# Nanobody replacements at the surface of an ester cyclase

The target is an ester cyclase from Alphaproteobacteria.

Target sequence: MKLDHHTKKKVHFMDAIITGSDATQAARLDSLRRFYAAFSTGDAAELDEALTADWDEEPRNQGQDPGREPMKQFIAGVRQALPDLTIEIKEVVFGDQKVAVRAEMRGTHTADFFGVPATGRPYAIRLHEFHSFEGSQIAYTWHLEDWFGFLSQIGAWPVAPGGDEA

Starting nanobody (both chains are numbered sequentially): EVQLVESGGGLVQPGGSLRLSCTASGMISIINIMGWYRQAPGNQRELAATISWIGHKKYADSVKGRFTISRDKNTVYLQMNSLKPEDTAVYYCHLAQFLGPLNSVDYWGQGTQVTVSS

Predicted structure:
Amino acid sequence: MKLDHHTKKKVHFMDAIITGSDATQAARLDSLRRFYAAFSTGDAAELDEALTADWDEEPRNQGQDPGREPMKQFIAGVRQALPDLTIEIKEVVFGDQKVAVRAEMRGTHTADFFGVPATGRPYAIRLHEFHSFEGSQIAYTWHLEDWFGFLSQIGAWPVAPGGDEA
Amino acid sequence: EVQLVESGGGLVQPGGSLRLSCTASGMISIINIMGWYRQAPGNQRELAATISWIGHKKYADSVKGRFTISRDKNTVYLQMNSLKPEDTAVYYCHLAQFLGPLNSVDYWGQGTQVTVSS
Repeated sequence: MKLDHHTKKKVHFMDAIITGSDATQAARLDSLRRFYAAFSTGDAAELDEALTADWDEEPRNQGQDPGREPMKQFIAGVRQALPDLTIEIKEVVFGDQKVAVRAEMRGTHTADFFGVPATGRPYAIRLHEFHSFEGSQIAYTWHLEDWFGFLSQIGAWPVAPGGDEA
Repeated sequence: EVQLVESGGGLVQPGGSLRLSCTASGMISIINIMGWYRQAPGNQRELAATISWIGHKKYADSVKGRFTISRDKNTVYLQMNSLKPEDTAVYYCHLAQFLGPLNSVDYWGQGTQVTVSS
């Protein structure tokens, strides 16, 4: 009996570990994917689906107004500074009122960032975030980025004592 | 509140030397750039030298080889050697501190006069 030539449908695996999901969470998961994809692609139209109009975050960037539209401008600035940046969702945990996301941000340091001229070094840092929702849209985000990890990986931290003085 | 206190300006002869210092006080971020800008009468303020929190230095072409910038934490120094009449200007201490990856706030000193005249 020869091996069955039956073509198996290509199984589309999820990229992330998903915990606590049910049928009502599929639309929320899509919103999370769109939110992080906006950073990876620069396609700010993704935020119209992903975020409520009055979306807010903690912490806010200093001087930034709350809302979906100001976040589009922030993403444009990030893409200009880090044009090959991508964000990969690693894990999503659905709770009753909050959703936790473990993600990774990667790219190459090719322009001024934190006042550090381009080093050409790669980076991969952790993002740990919580979101709340109104319906299927993200309404609020608590976020933390491993910026010390970023600075360490590009060689900007730690600074050698006295080593750069003339 | 952030304050910048400058010292070290004055009158010198061509070929002379001066050392400027500036100390930043208040809530100062570790991630910052400090330096010196100068403004001659009738001109725009221009960069003379800067040094970042990682020790990266920049100099205007007109001062390379004659000026040396250095820092110790929140104090920046500008050693000015082989001074020329065209170096005559008000020298302003500058601090750009980063409160986020894309956001900086600029602070300026009151300025100190440097005059190079025979």

All structures and outcomes here are computed predictions, and real binding may differ.

## CDR2 and CDR3 side chains

The first design changes the nanobody's I to V at position 54 and A to R at position 96, and ranks level with the starting template. In CDR2, I54 touches target V116 and A156, whereas V54 keeps only A156. Position 96 makes no stable contact either way. Elsewhere, binder N103 gains contact with target Q62, while binder P101 loses its backbone hydrogen bond to target F114. Neither replacement is kept.

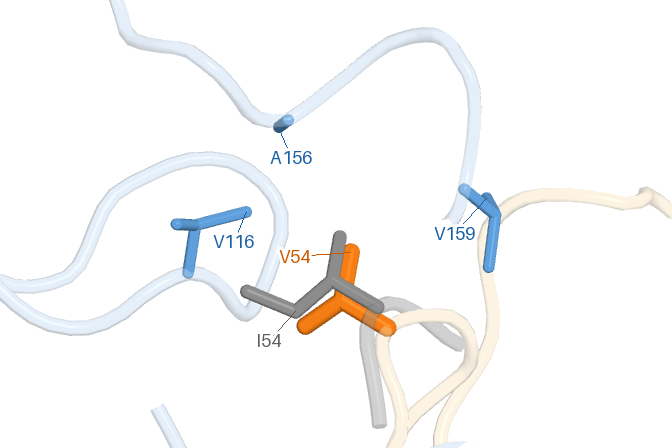
I to V at position 54 near target V116, A156 and V159, with the old side chain gray, the new one orange and target residues blue. The close-ups each come from a single predicted structure, whose polar contacts are dashed; only those that persist from model to model count as bonds in the text.

Replacing N with D at position 103 leaves the modelled interaction about as strong, and the template stands. This CDR3 residue goes from grazing target N61 and Q62 to resting against both and hydrogen bonding to the Q62 backbone. The closer contact brings no evident gain.

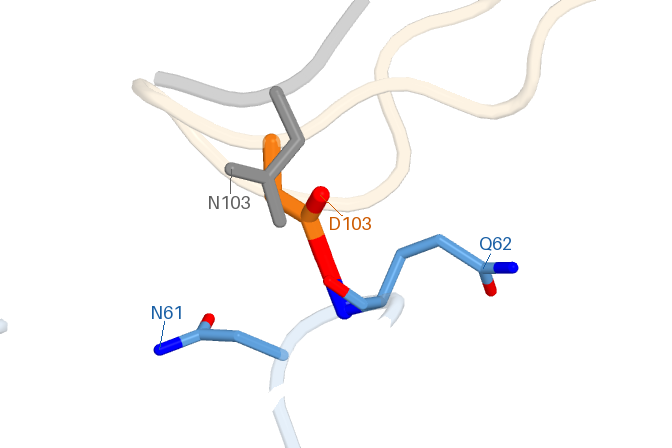
N to D at position 103, beside target N61 and Q62.

G to D at position 55 with F to Y at position 98 also ranks alongside the template and is not retained. Position 55 in CDR2 stays clear of the target, and either ring at position 98 in CDR3 lies against target F114 and G115. Binder W53 adds a contact with target P158.

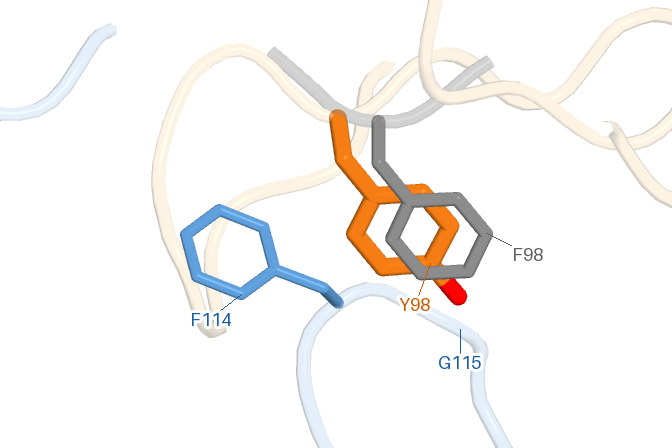
F to Y at position 98, with target F114 and G115.

## CDR3 and the neighboring loops

The next design combines L to F at position 102, N to D at position 103 and V to I at position 105. The modelled interaction gets much stronger, and this becomes the template. L102 touches target G77, V78 and F113, whereas F102 reaches F74, V78, A81, F113 and W147, a hydrophobic, largely helical patch suited to an aromatic ring. D103 bonds to the target's Q62 backbone, and I105 settles against Q62. Binder S52 gains a hydrogen bond to the target's G115 backbone, although binder F98 loses G115 and P101 loses its backbone bond. The fuller hydrophobic contact is a plausible cause, but no design isolates F102.

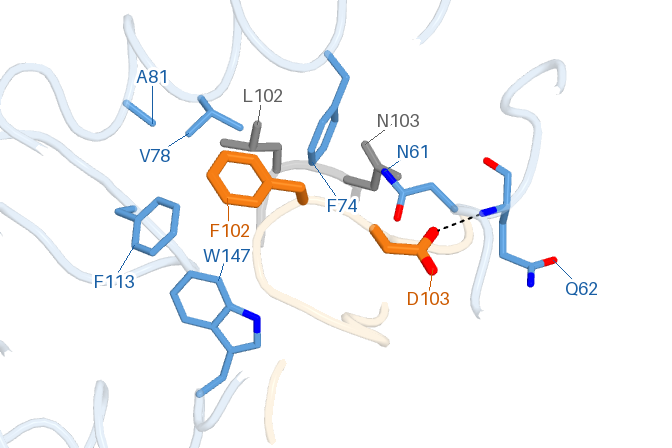
L to F at position 102 and N to D at position 103, among target N61, Q62, F74, V78, A81, F113 and W147.

With I to K at position 31 and G to Y at position 100, the design ranks lower and is dropped. In CDR1, I31 touches target F114 and W157, but K31 keeps only F114. G100 in CDR3 skims target F114, while Y100 meets P59. Binder W53 gains target P158 and trades packing against V159 for a backbone hydrogen bond. Either a charge beside aromatic rings or bulk at position 100 could be responsible.

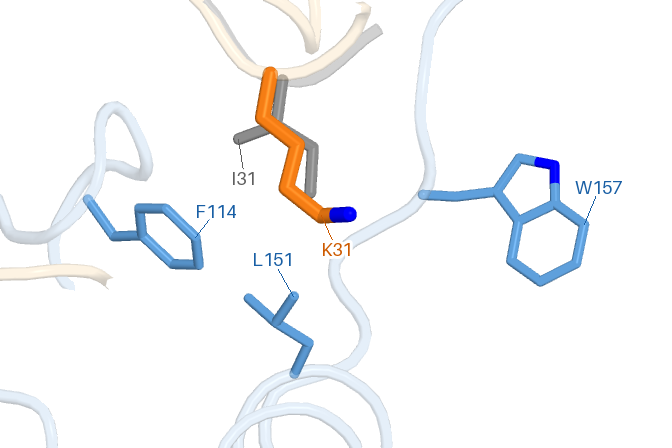
I to K at position 31, near target F114, L151 and W157.

I to D at position 54 with P to R at position 101 ranks far lower, and the nanobody can no longer be placed reliably. In the template, which stays, I54 touches target V116, and P101 sits against target F113, F114 and W147. Both replacements bring charge to nonpolar surfaces, a likely penalty that cannot be divided between them.

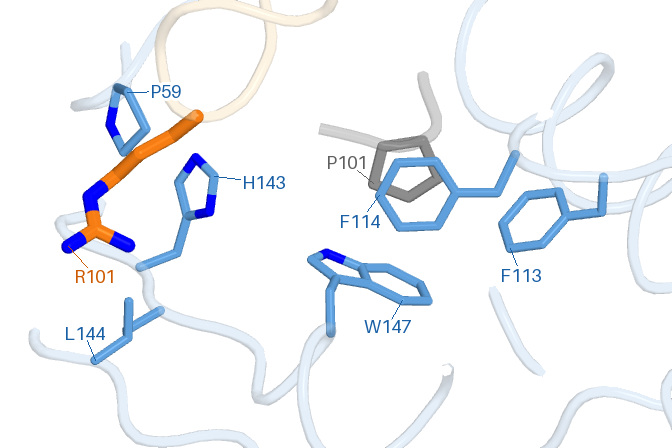
P to R at position 101, overlaid on the earlier design's pose near target F113, F114 and W147.

Pairing F to Y at position 98 with G to I at position 100 makes the modelled interaction much weaker, so both are discarded. Y98 preserves the contact with target F114. I100 only brushes target P59, N61 and F114, adding bulk without a firm contact.

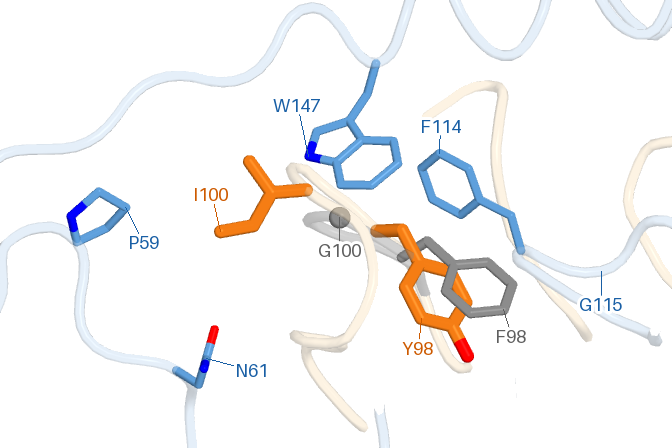
F to Y at position 98 and G to I at position 100, with target P59, N61, F114 and W147.

On its own, F to Y at position 98 leaves the rank essentially unchanged and is not adopted. Either ring contacts target F114. The hydroxyl appears tolerated, which points to I100 as the source of the preceding loss, perhaps through crowding or reduced backbone freedom.

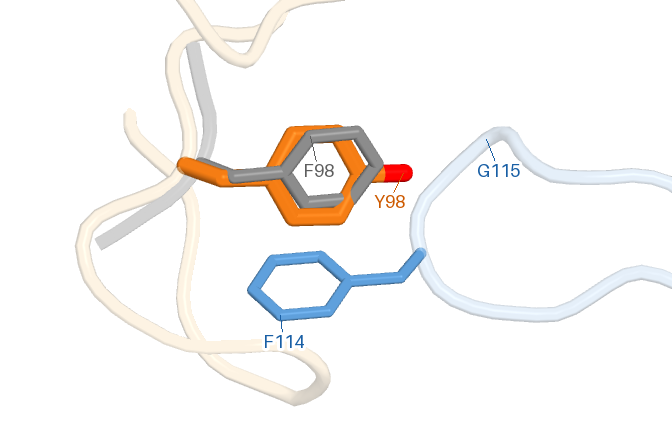
F to Y at position 98, next to target F114 and G115.

A design with W to N at position 53, P to V at position 101 and D to H at position 103 ranks far lower, yields no dependable binding pose and is set aside. In the template, W53 hydrogen bonds to the target's F114 backbone and spans V116, L151, A156, W157 and V159. A small, polar asparagine is unlikely to cover that surface. However, P101's aromatic contacts and D103's hydrogen bond are disturbed too, so the cause is unresolved.

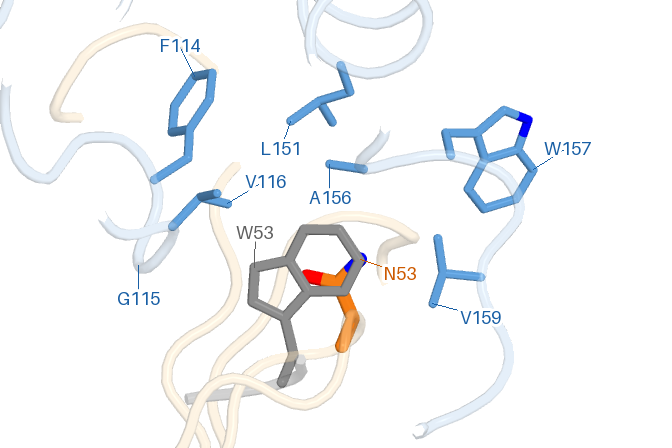
W to N at position 53, among target F114, V116, L151, A156, W157 and V159.

## Around the target loop from D112 to P117

I to V at position 54, now alone, makes the modelled interaction stronger and is carried into the template. Both side chains touch target V116, so the contacts do not explain the gain. The same replacement brought none in the first design, which had a different CDR3 and R96, so its benefit may depend on context.

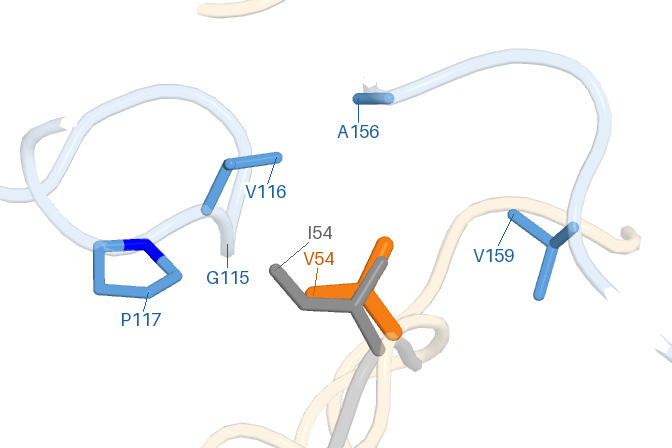
I to V at position 54, near target V116, P117 and A156.

Changing I to N at position 30 has little effect on rank, and the template keeps I30. This CDR1 position trades target W157 for P161. Binder F98 regains target G115, while D103 loses its packing against target Q62. A hydrophobic side chain seems dispensable here.

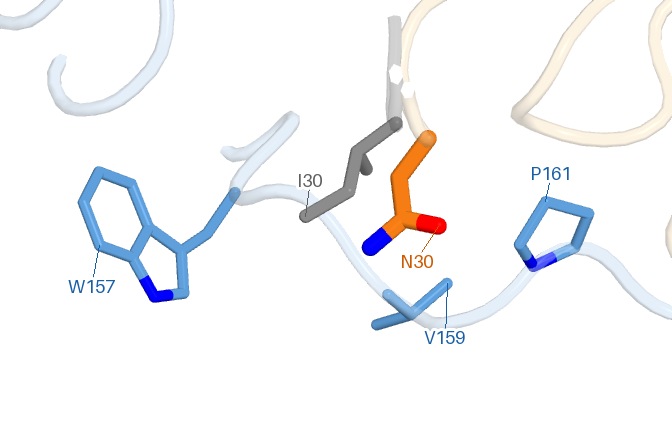
I to N at position 30, with target W157, V159 and P161.

S to Y at position 52 together with G to P at position 100 ranks far lower and is not kept. No trustworthy placement emerges. In the template, S52 in CDR2 lies against target G115 and bonds to its backbone, while G100 grazes target F114. Tyrosine could crowd the first site, and proline could distort CDR3.

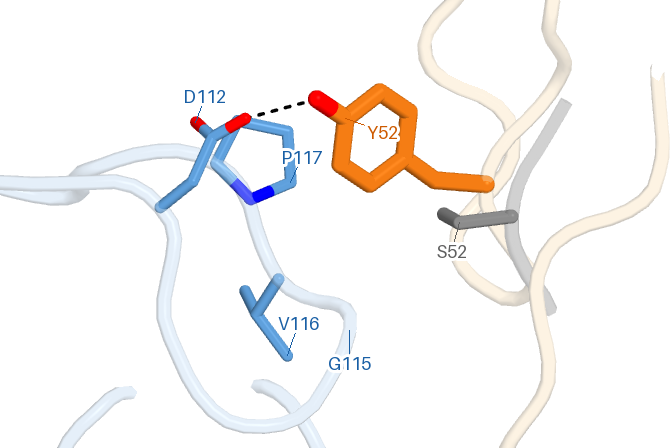
S to Y at position 52, beside target D112, G115, V116 and P117.

The modelled interaction gets stronger with G to T at position 100 and S to T at position 104, giving a new template. T100 reaches target W147, which glycine does not, while position 104 still only skims target Q62. Binder F98 regains target G115, but F102 loses A81 and I105 loses Q62. Threonine may fit at position 100 because it is smaller and more polar than isoleucine, although T104 may also contribute.

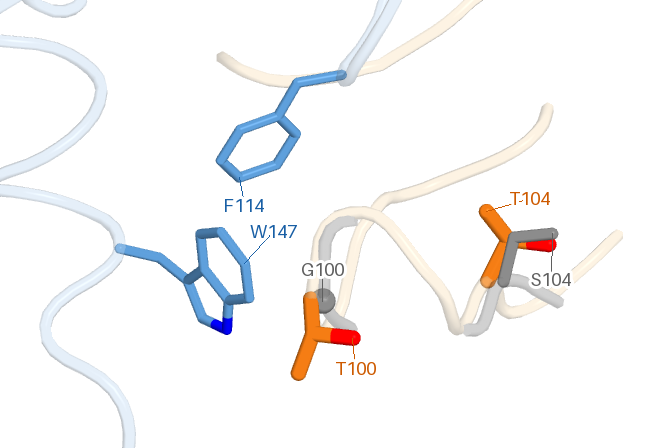
G to T at position 100 and S to T at position 104, with target F114 and W147.

S to Y at position 52 by itself makes the modelled interaction much weaker, and S52 stays. Y52 still touches target G115 but exchanges the bond to its backbone for one to target D112. Binder H56 loses its own bond to D112, while I30 picks up target W157. The long side chain apparently disrupts hydrogen bonding that serine permits.

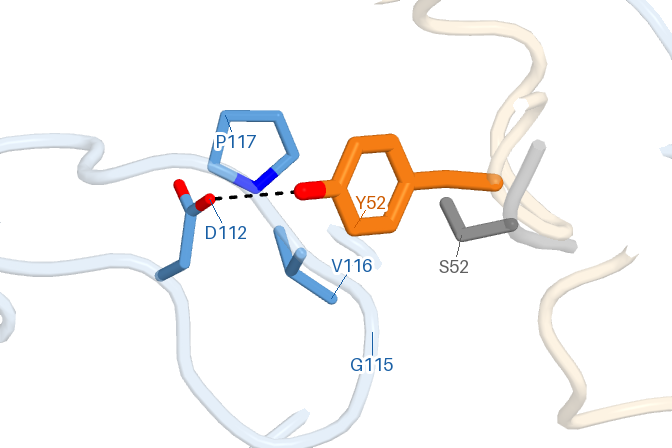
S to Y at position 52, with target D112, G115, V116 and P117.

## Aromatic positions in CDR3 and CDR2

With F to Y at position 102, the design ranks far lower, leaving the template in place. Y102 retains target F74, V78 and F113 but loses W147, and its backbone bond shifts from target N61 to Q62. Binder D103 loses its contacts with both, while T104 and D106 form hydrogen bonds to Q62. The hydroxyl probably suits the hydrophobic patch poorly, and the new bonds do not compensate.

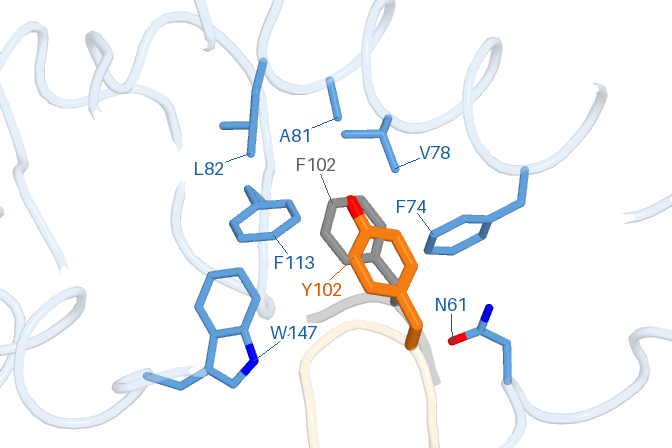
F to Y at position 102, among target N61, F74, V78, F113 and W147.

H to Y at position 56 ranks about level with the template and is not taken up. Both CDR2 side chains hydrogen bond to target D112 and lie against D112 and P117, suggesting that either polar ring serves. Binder T100 loses target W147 without an evident cost.

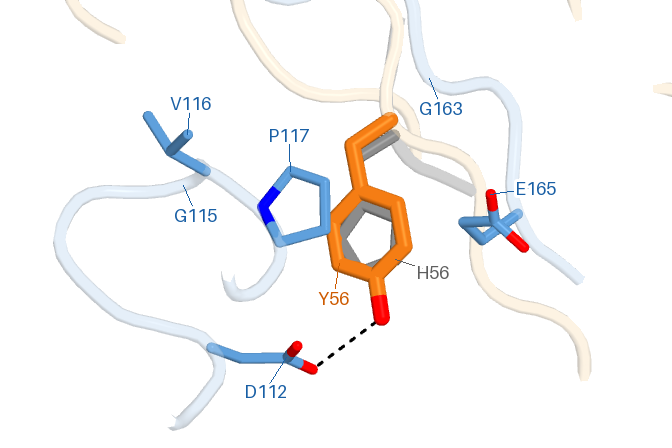
H to Y at position 56, near target D112 and P117.

## What the predictions favor

The best design carries V54, T100, F102, D103, T104 and I105. It ranks far higher than the starting nanobody, and its interface is predicted with confidence.

Final sequence: EVQLVESGGGLVQPGGSLRLSCTASGMISIINIMGWYRQAPGNQRELAATISWVGHKKYADSVKGRFTISRDKNTVYLQMNSLKPEDTAVYYCHLAQFLTPFDTIDYWGQGTQVTVSS

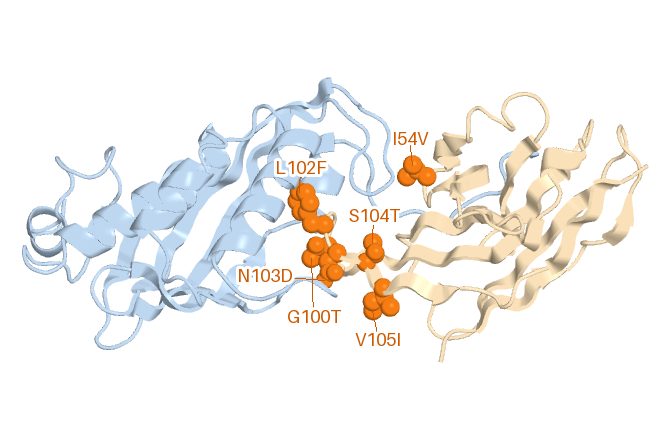
The final complex, with the target pale blue, the binder pale orange and side chains that differ from the start as orange spheres.

The predictions favor hydrophobic coverage of the target, supported by hydrogen bonds to its loop backbones. In CDR3, they prefer phenylalanine at position 102 against target F74, V78, F113 and W147. P101 lies against target F113, F114 and W147, and D103 bonds to the Q62 backbone. Threonine suits position 100, at least alongside T104.

In CDR2, the favored arrangement has a small serine at position 52 bonded to target G115, and a compact nonpolar valine at position 54 against V116. W53 bonds to target F114 and covers V116, L151, A156 and P158. H56 and K58 engage target D112, the latter through a salt bridge. Position 30 accepts I or N, position 56 H or Y, and position 98 F or Y.

The predictions argue most clearly against tyrosine at positions 52 and 102, followed by isoleucine at position 100. Charges at positions 31, 54 and 101, tyrosine or proline at position 100, and loss of W53 also warrant caution, although these appear only in combination with other replacements.